The starting design is a 70-residue minibinder that rests two helices against an HTH hxlR-type domain-containing protein from Gammaproteobacteria. All structures and outcomes here are computed, and none was measured in an experiment.

Target: MINVFEYRSDCPLAKTLEAIGDRWSLIIIRDLALGAKTYSELENNPEKITTNILANRLKKLTTFSIVEKTLYQERPKRYTYGLTHKGKCLIPVLLELVKWGEEHIDNECLYPAEENQSAQG

Starting binder: NPPTRLERELFPLFMHYARGMLRLHGNRLSEAQKAMLKRRIANIFPDNPGFRRFAERAFDELVAAYEAMN

On the binder's first helix, Glu9 lies against target Leu95, Leu13 against Arg30, Leu34 and Val98, and His16 hydrogen-bonds to Glu102. Binder Tyr17, Met21 and Leu24 gather around the target loop containing Pro46. From the second helix, binder Arg40, Asn43 and Ile44 meet the target stretch from Leu34 to Lys37. Each variant edits the binder and is compared with the parent, the best design up to that point.

## Variant 1

Q: How does Glu9Leu/Phe14Tyr fare?

A: It is predicted to bind more weakly. Leu9 rests on target Leu95 as the glutamate did, and Tyr14, like the phenylalanine, only grazes target Leu34. Elsewhere, binder Tyr17 loses its hydrogen bond to the backbone of target Asn44. The added hydrophobicity at position 9 brings no new partner, but neither edit can be blamed alone.

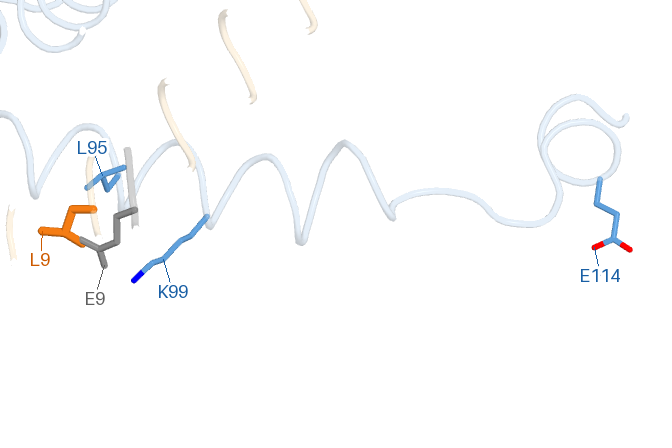
Glu9Leu near target Leu95, Lys99 and Glu114, with the old side chain gray, the new one orange and target residues blue. Only one of the repeated predictions is pictured each time, with dashes for its possible hydrogen bonds; only those that persist from model to model count as bonds in the text.

## Variant 2

Q: What does His16Tyr do?

A: The modelled interaction gets stronger, and this variant becomes the parent. Histidine already hydrogen-bonds to target Glu102. Tyrosine keeps that bond and also lies against the glutamate, so the gain probably comes from a larger ring that adds surface contact while still offering a donor.

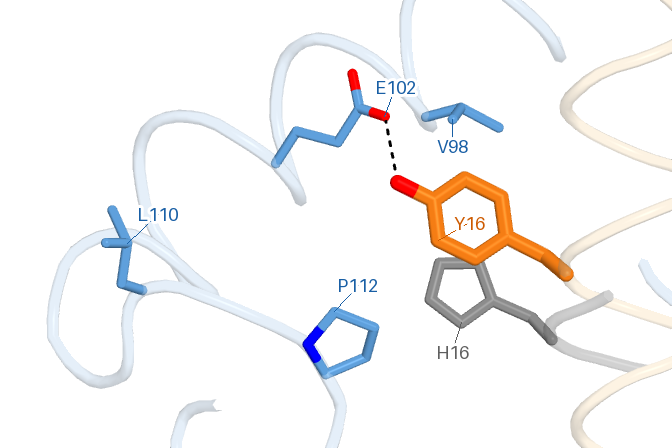
His16Tyr with target Val98, Glu102, Leu110 and Pro112.

## Variant 3

Q: What follows from Leu10Phe/Arg23Gly?

A: The pair is strongly disfavored by the calculation, which finds no reliable binding arrangement. In the parent, Leu10 brushes target Ala33, Leu34 and Ile91, while Arg23 has no lasting target contact. A bulky ring might crowd that patch, or glycine might loosen the first helix.

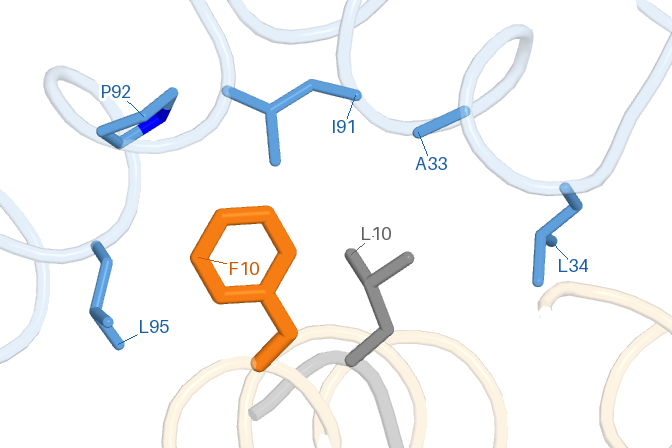
Leu10Phe with target Ala33, Leu34, Ile91, Pro92 and Leu95.

## Variant 4

Q: How does Leu13Val/Met21Glu compare with the parent?

A: It is predicted to bind far more weakly, with no dependable placement on the target. Leu13 sits against target Arg30 and Leu34, and Met21 against target Asn45 and Pro46. Valine shortens one nonpolar contact and glutamate puts a charge into the other, so either could be responsible.

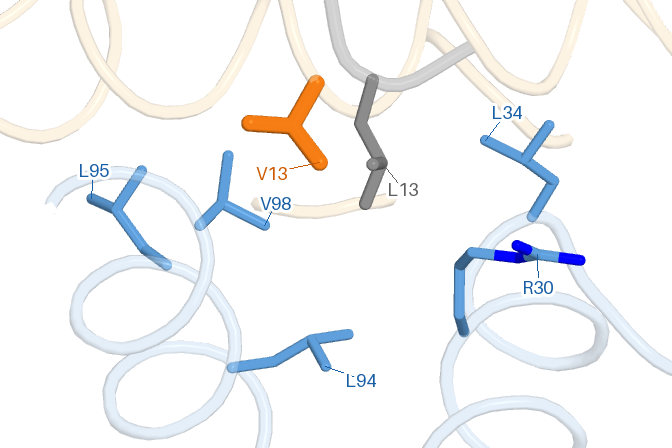
Leu13Val with target Arg30, Leu34, Leu94, Leu95 and Val98.

## Variant 5

Q: What is the effect of Arg23His/Ile44Lys?

A: Predicted binding diminishes sharply, and the binder's position becomes uncertain. Binder Ile44 covers target Leu34, a hydrophobic partner likely to suit a charged lysine poorly. Arg23 has no steady partner on the target, though a contribution from its replacement cannot be excluded.

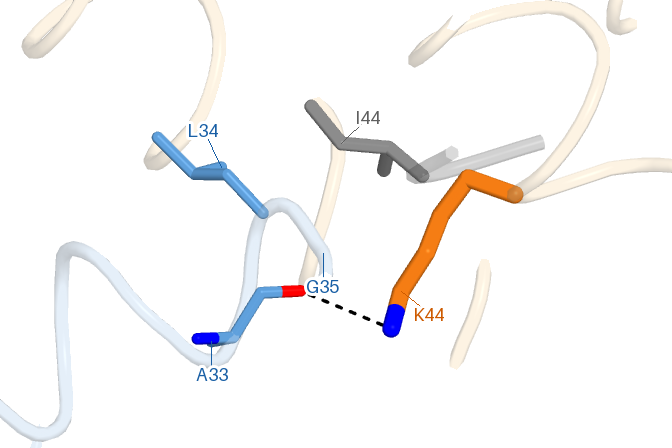
Ile44Lys beside target Ala33, Leu34 and Gly35.

## Variant 6

Q: What happens with Arg23Pro?

A: This edit is predicted to be highly deleterious, leaving no trustworthy model of the complex. Lost contacts do not explain it, since Arg23 makes no steady ones with the target. Proline lacks the backbone NH that a helix needs, and it may distort the helix carrying much of the interface.

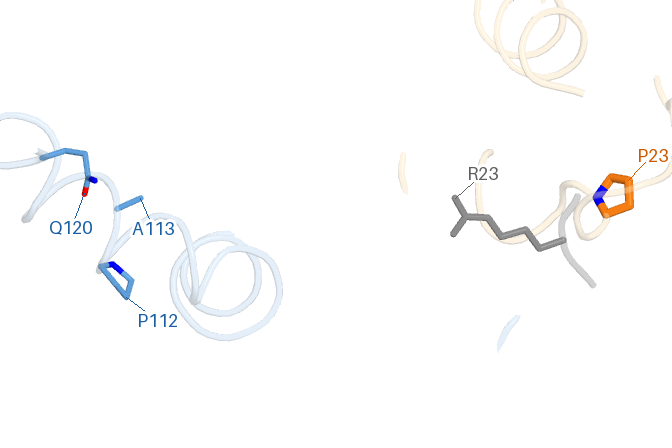
Arg23Pro with target Pro112, Ala113 and Gln120.

## Variant 7

Q: How does the calculation treat Leu13Gln/Phe14Val?

A: It disfavors them heavily and cannot place the binder with confidence. Glutamine brings a polar amide to where Leu13 meets target Arg30 and Leu34. Valine removes a ring that only skims Leu34 but may help support the binder's fold. The two effects cannot be separated.

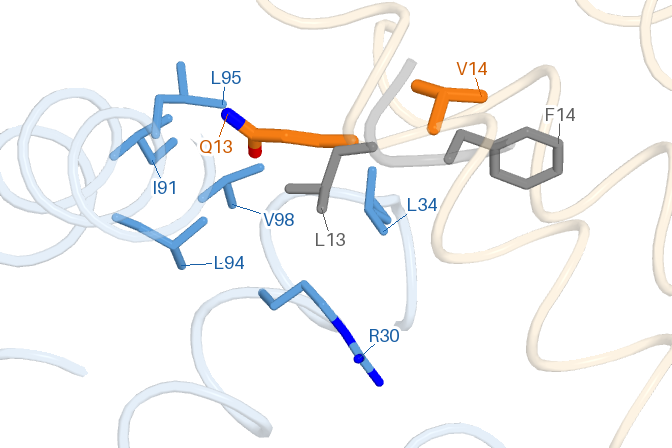
Leu13Gln/Phe14Val superimposed on the parent's pose, near target Arg30, Leu34, Leu94, Leu95 and Val98.

## Variant 8

Q: What does Tyr16Leu change?

A: The modelled interaction gets weaker. Tyr16 both hydrogen-bonds to target Glu102 and lies against it, whereas leucine has no side-chain donor and hardly reaches it. Taken with His16Tyr, this suggests that the site rewards a long side chain with a polar tip.

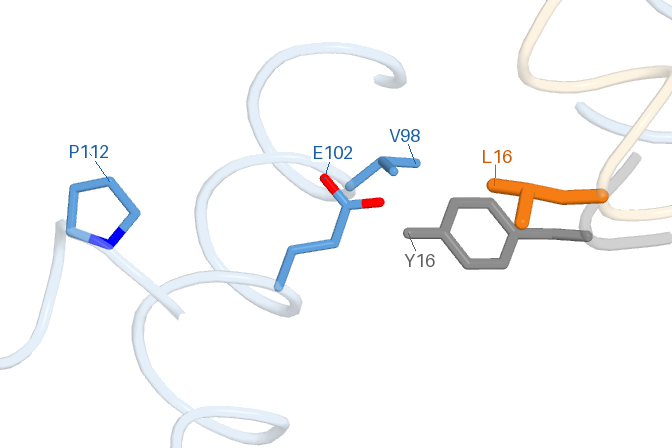
Tyr16Leu with target Val98, Glu102 and Pro112.

## Variant 9

Q: Where does Tyr17Phe/Met21Arg leave the design?

A: It is predicted to bind much more weakly, and no convincing complex emerges. Tyr17 contacts target Arg30, Leu34 and Pro46 and hydrogen-bonds to the backbone of target Asn44. Phenylalanine keeps the ring but drops the hydroxyl, while arginine adds charge where Met21 meets target Asn45 and Pro46. Either change may matter.

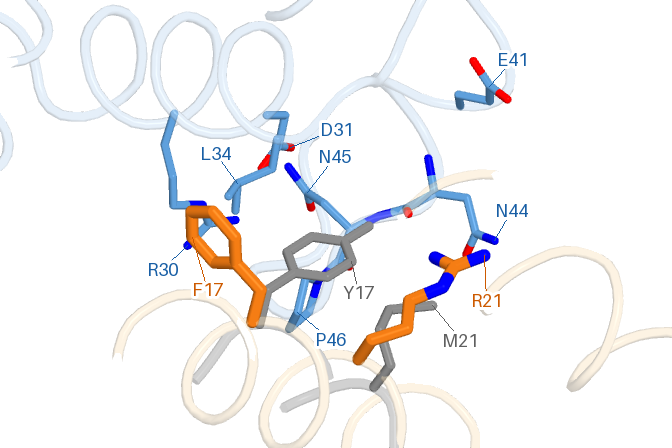
Tyr17Phe/Met21Arg superimposed on the parent's pose, near target Arg30, Leu34, Asn44, Asn45 and Pro46.

## Variant 10

Q: What comes of Tyr17Leu/Asn43Gln?

A: The pair is predicted to diminish binding greatly, with the docking left unresolved. Leucine gives up both the ring and the hydroxyl that Tyr17 presents to the target. Glutamine lengthens binder Asn43, possibly misplacing the amide that bonds to the backbone of target Gly35. Suspicion falls on position 17 again, but it is not edited alone.

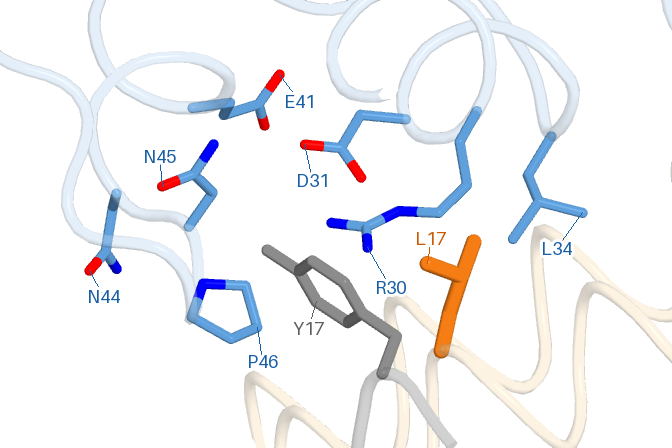
Tyr17Leu with target Arg30, Asp31, Leu34, Asn44 and Pro46.

## Variant 11

Q: How does Leu13Trp/Arg23Met fare?

A: The calculation strongly disfavors it and gives no credible binding geometry. Tryptophan may be too large for the space Leu13 fills beside target Arg30 and Leu34. Methionine generally suits helices and replaces a residue with no steady target contact, making it the less likely cause, though that remains an inference.

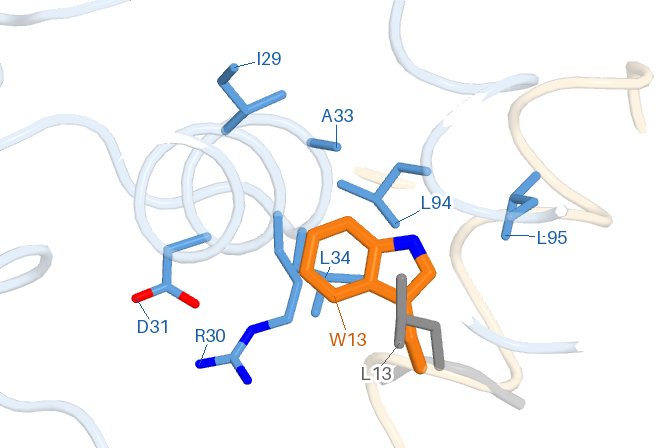
Leu13Trp superimposed on the parent's pose, near target Ile29, Arg30, Ala33, Leu34 and Leu94.

## Variant 12

Q: What does Leu13Ala do on its own?

A: The modelled interaction gets far weaker, and the binder has no well-defined seat. A methyl group probably cannot fill the space against target Arg30 and Leu34. This edit isolates position 13, and a need for leucine's size and nonpolar shape would also fit the valine, glutamine and tryptophan variants.

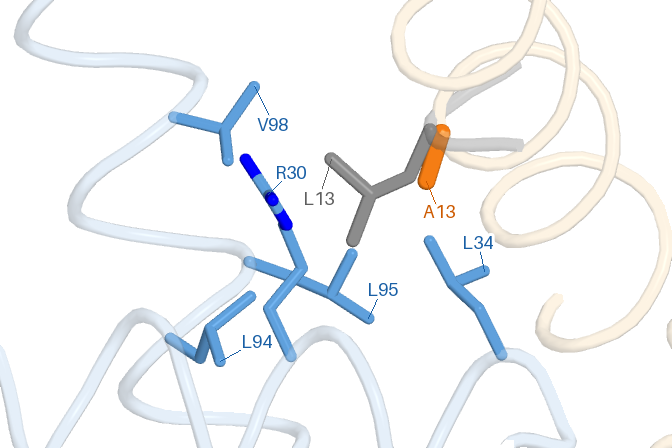
Leu13Ala superimposed on the parent's pose, near target Arg30, Leu34, Leu94, Leu95 and Val98.

## Variant 13

Q: What is the effect of Pro12Glu?

A: It is predicted to boost binding and is carried forward in the new parent. Neither residue makes a steady target contact at this stage, so direct contacts do not account for the gain. Replacing a proline may let the first helix form more regularly around binder Leu13 and Tyr16.

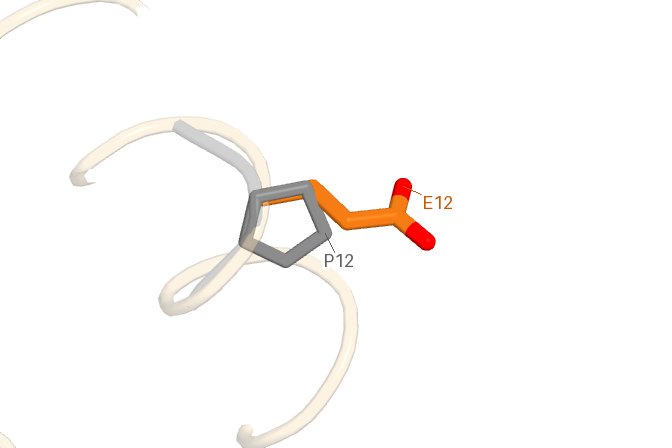
Pro12Glu, with no target residue near enough to be drawn.

## Variant 14

Q: What follows from Arg5Glu?

A: It is predicted to be about neutral, so the parent stays. Arg5 sits near the like-charged target Lys99, and reversing its charge should remove any repulsion. Glu5 only just reaches the lysine, however, and an exposed, glancing contact may be worth little.

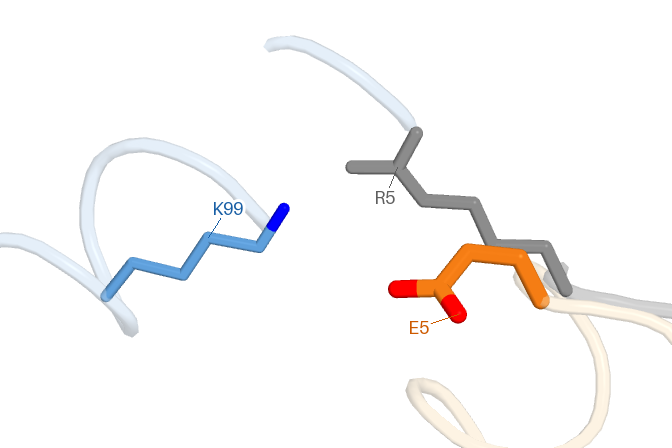
Arg5Glu with target Lys99.

## Variant 15

Q: How does Leu6Ala/Asn43Ser compare with the parent?

A: Predicted binding is essentially unchanged, and the edits are not kept. Ala6 loses the leucine's light touch on target Ile91 and Leu95. Ser43 merely brushes target Gly35, giving up the asparagine's hydrogen bond to that backbone and its contact with target Lys37. These contacts appear dispensable here, unless the edits offset each other.

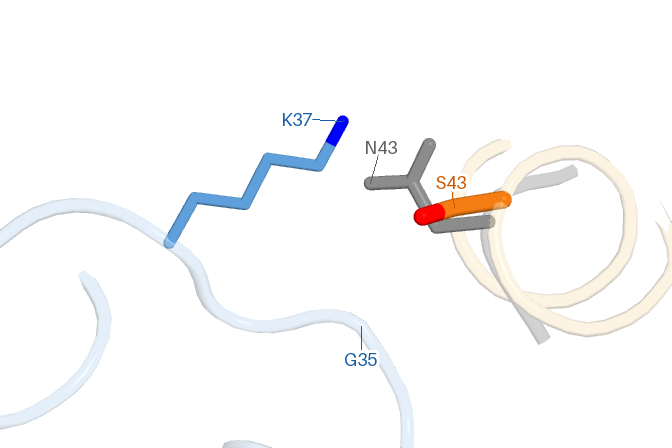
Asn43Ser with target Gly35 and Lys37.

## Variant 16

Q: What happens with Leu6Ile/Arg40Phe?

A: The variant is predicted to bind more weakly. Ile6 loses the faint contact with target Ile91 and Leu95, and Phe40 lies on target Leu34 and Gly35 where arginine lay on Gly35 and Ala36.

The first helix also changes partners. Binder Glu9 gains target Pro92, and binder Leu10 gains Ala33 and Ile91. Meanwhile binder Leu13 leaves target Arg30, Met21 leaves target Asn45, and Tyr17 loses its bond to target Asn44. Since position 6 tolerated alanine in the previous pair, the ring at 40 is the likelier cause, though it is not isolated.

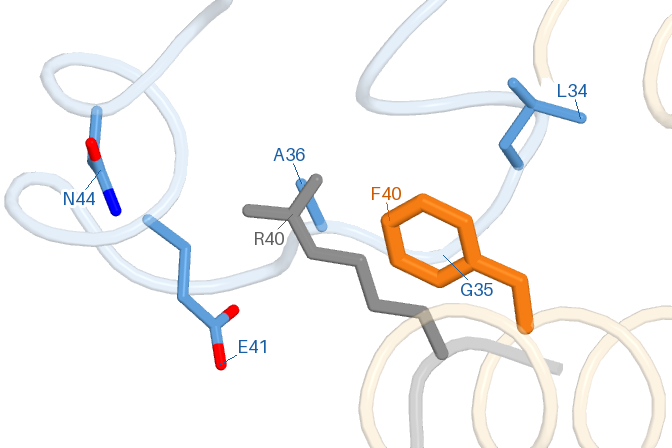
Arg40Phe with target Leu34, Gly35, Ala36, Glu41 and Asn44.

## Variant 17

Q: What does Ile44Asn do?

A: It is predicted to be severely deleterious. The new asparagine still touches target Leu34 and even adds hydrogen bonds to the backbone of Leu34 and Gly35, while the first helix changes partners as in the previous variant. Those bonds probably fail to repay the cost of burying a polar group in place of isoleucine. A need for nonpolar cover on Leu34 would fit the Ile44Lys variant too.

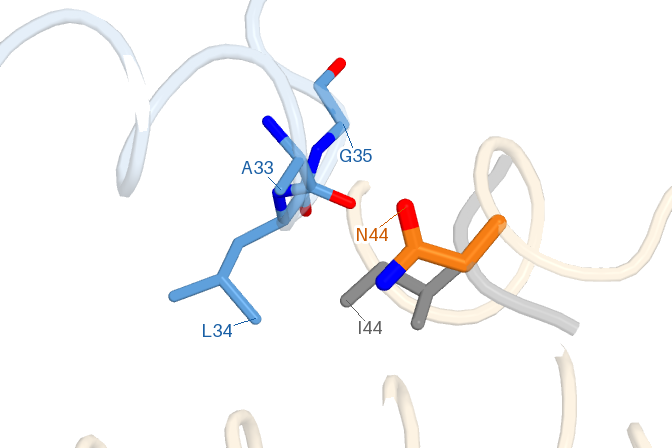
Ile44Asn beside target Ala33, Leu34 and Gly35.

## Variant 18

Q: How does the calculation treat Glu9Gln/Arg52Ala?

A: It favors the pair, and both edits are kept. In the parent, Glu9 rests on target Leu95 and forms a salt bridge with Lys99. Gln9 gives up the bridge and lies against Pro92 and Leu95, a nonpolar surface that may better suit an uncharged amide. Position 52, on the third helix, has no steady target contact before or after, but neither edit can take sole credit.

Binder Leu6 now settles on target Ile91, and Leu10 on Ala33 and Ile91. The Leu13 contact with target Arg30, the Met21 contact with Asn45 and the Tyr17 bond to Asn44 are lost. Much the same rearrangement accompanies the two preceding variants, so it does not explain the gain by itself.

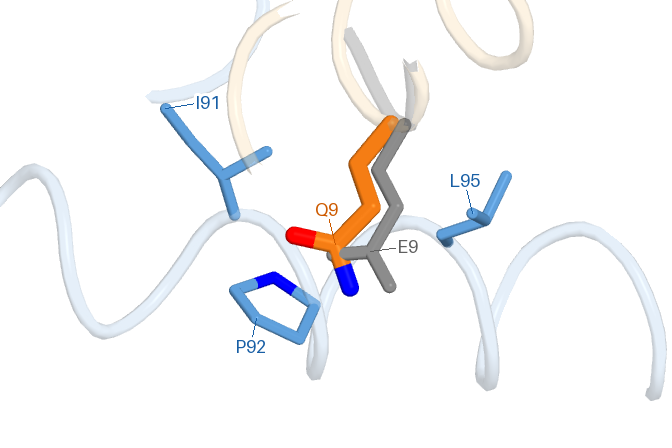
Glu9Gln near target Ile91, Pro92 and Leu95, with the parent superimposed on the variant's pose.

## The final design

The best design overall carries Glu9Gln/Pro12Glu/His16Tyr/Arg52Ala. It is predicted to bind far more tightly than the start, and its interface is modelled with confidence.

Final binder: NPPTRLERQLFELFMYYARGMLRLHGNRLSEAQKAMLKRRIANIFPDNPGFARFAERAFDELVAAYEAMN

In this model, binder Glu12 reaches target Leu95 and forms a salt bridge with Lys99, the former partner of Glu9. Binder Tyr16 stretches along target Leu95, Val98, Lys99 and Glu102, keeping its hydrogen bond to Glu102.

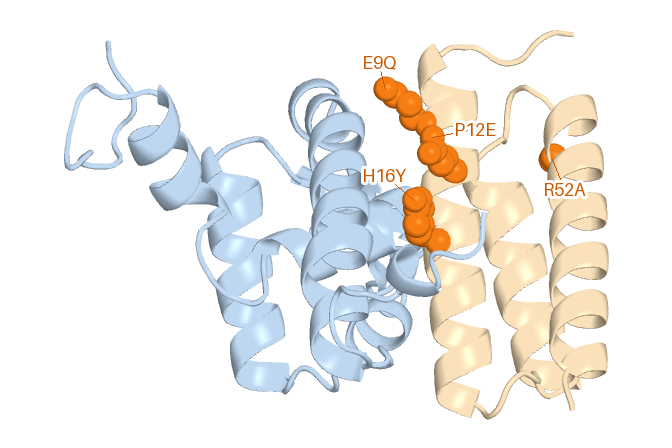
The whole final complex, with the target pale blue, the binder pale orange and side chains that differ from the start as orange spheres.

## What the target wants

The predictions favor a nonpolar center around target Leu34, which binder Leu13, Phe14, Tyr17 and Ile44 all contact. The clearest evidence supports leucine at 13, isoleucine at 44, and a tyrosine at 16 that both covers and hydrogen-bonds to target Glu102. Tyr17 and Met21, by target Pro46, and Leu10, by target Ala33 and Ile91, also look worth keeping, although they are changed only in paired edits.

Around that center, the predictions favor glutamate over proline at binder position 12, and glutamine at 9 together with alanine at 52. Positions 5, 6 and 43 appear to allow some freedom. They disfavor shrinking Leu13, putting a polar residue at 44, a leucine at 16, a proline at 23 and, less certainly, an aromatic ring at 40. Extra hydrogen bonds do not appear to make up for lost hydrophobic packing on target Leu34.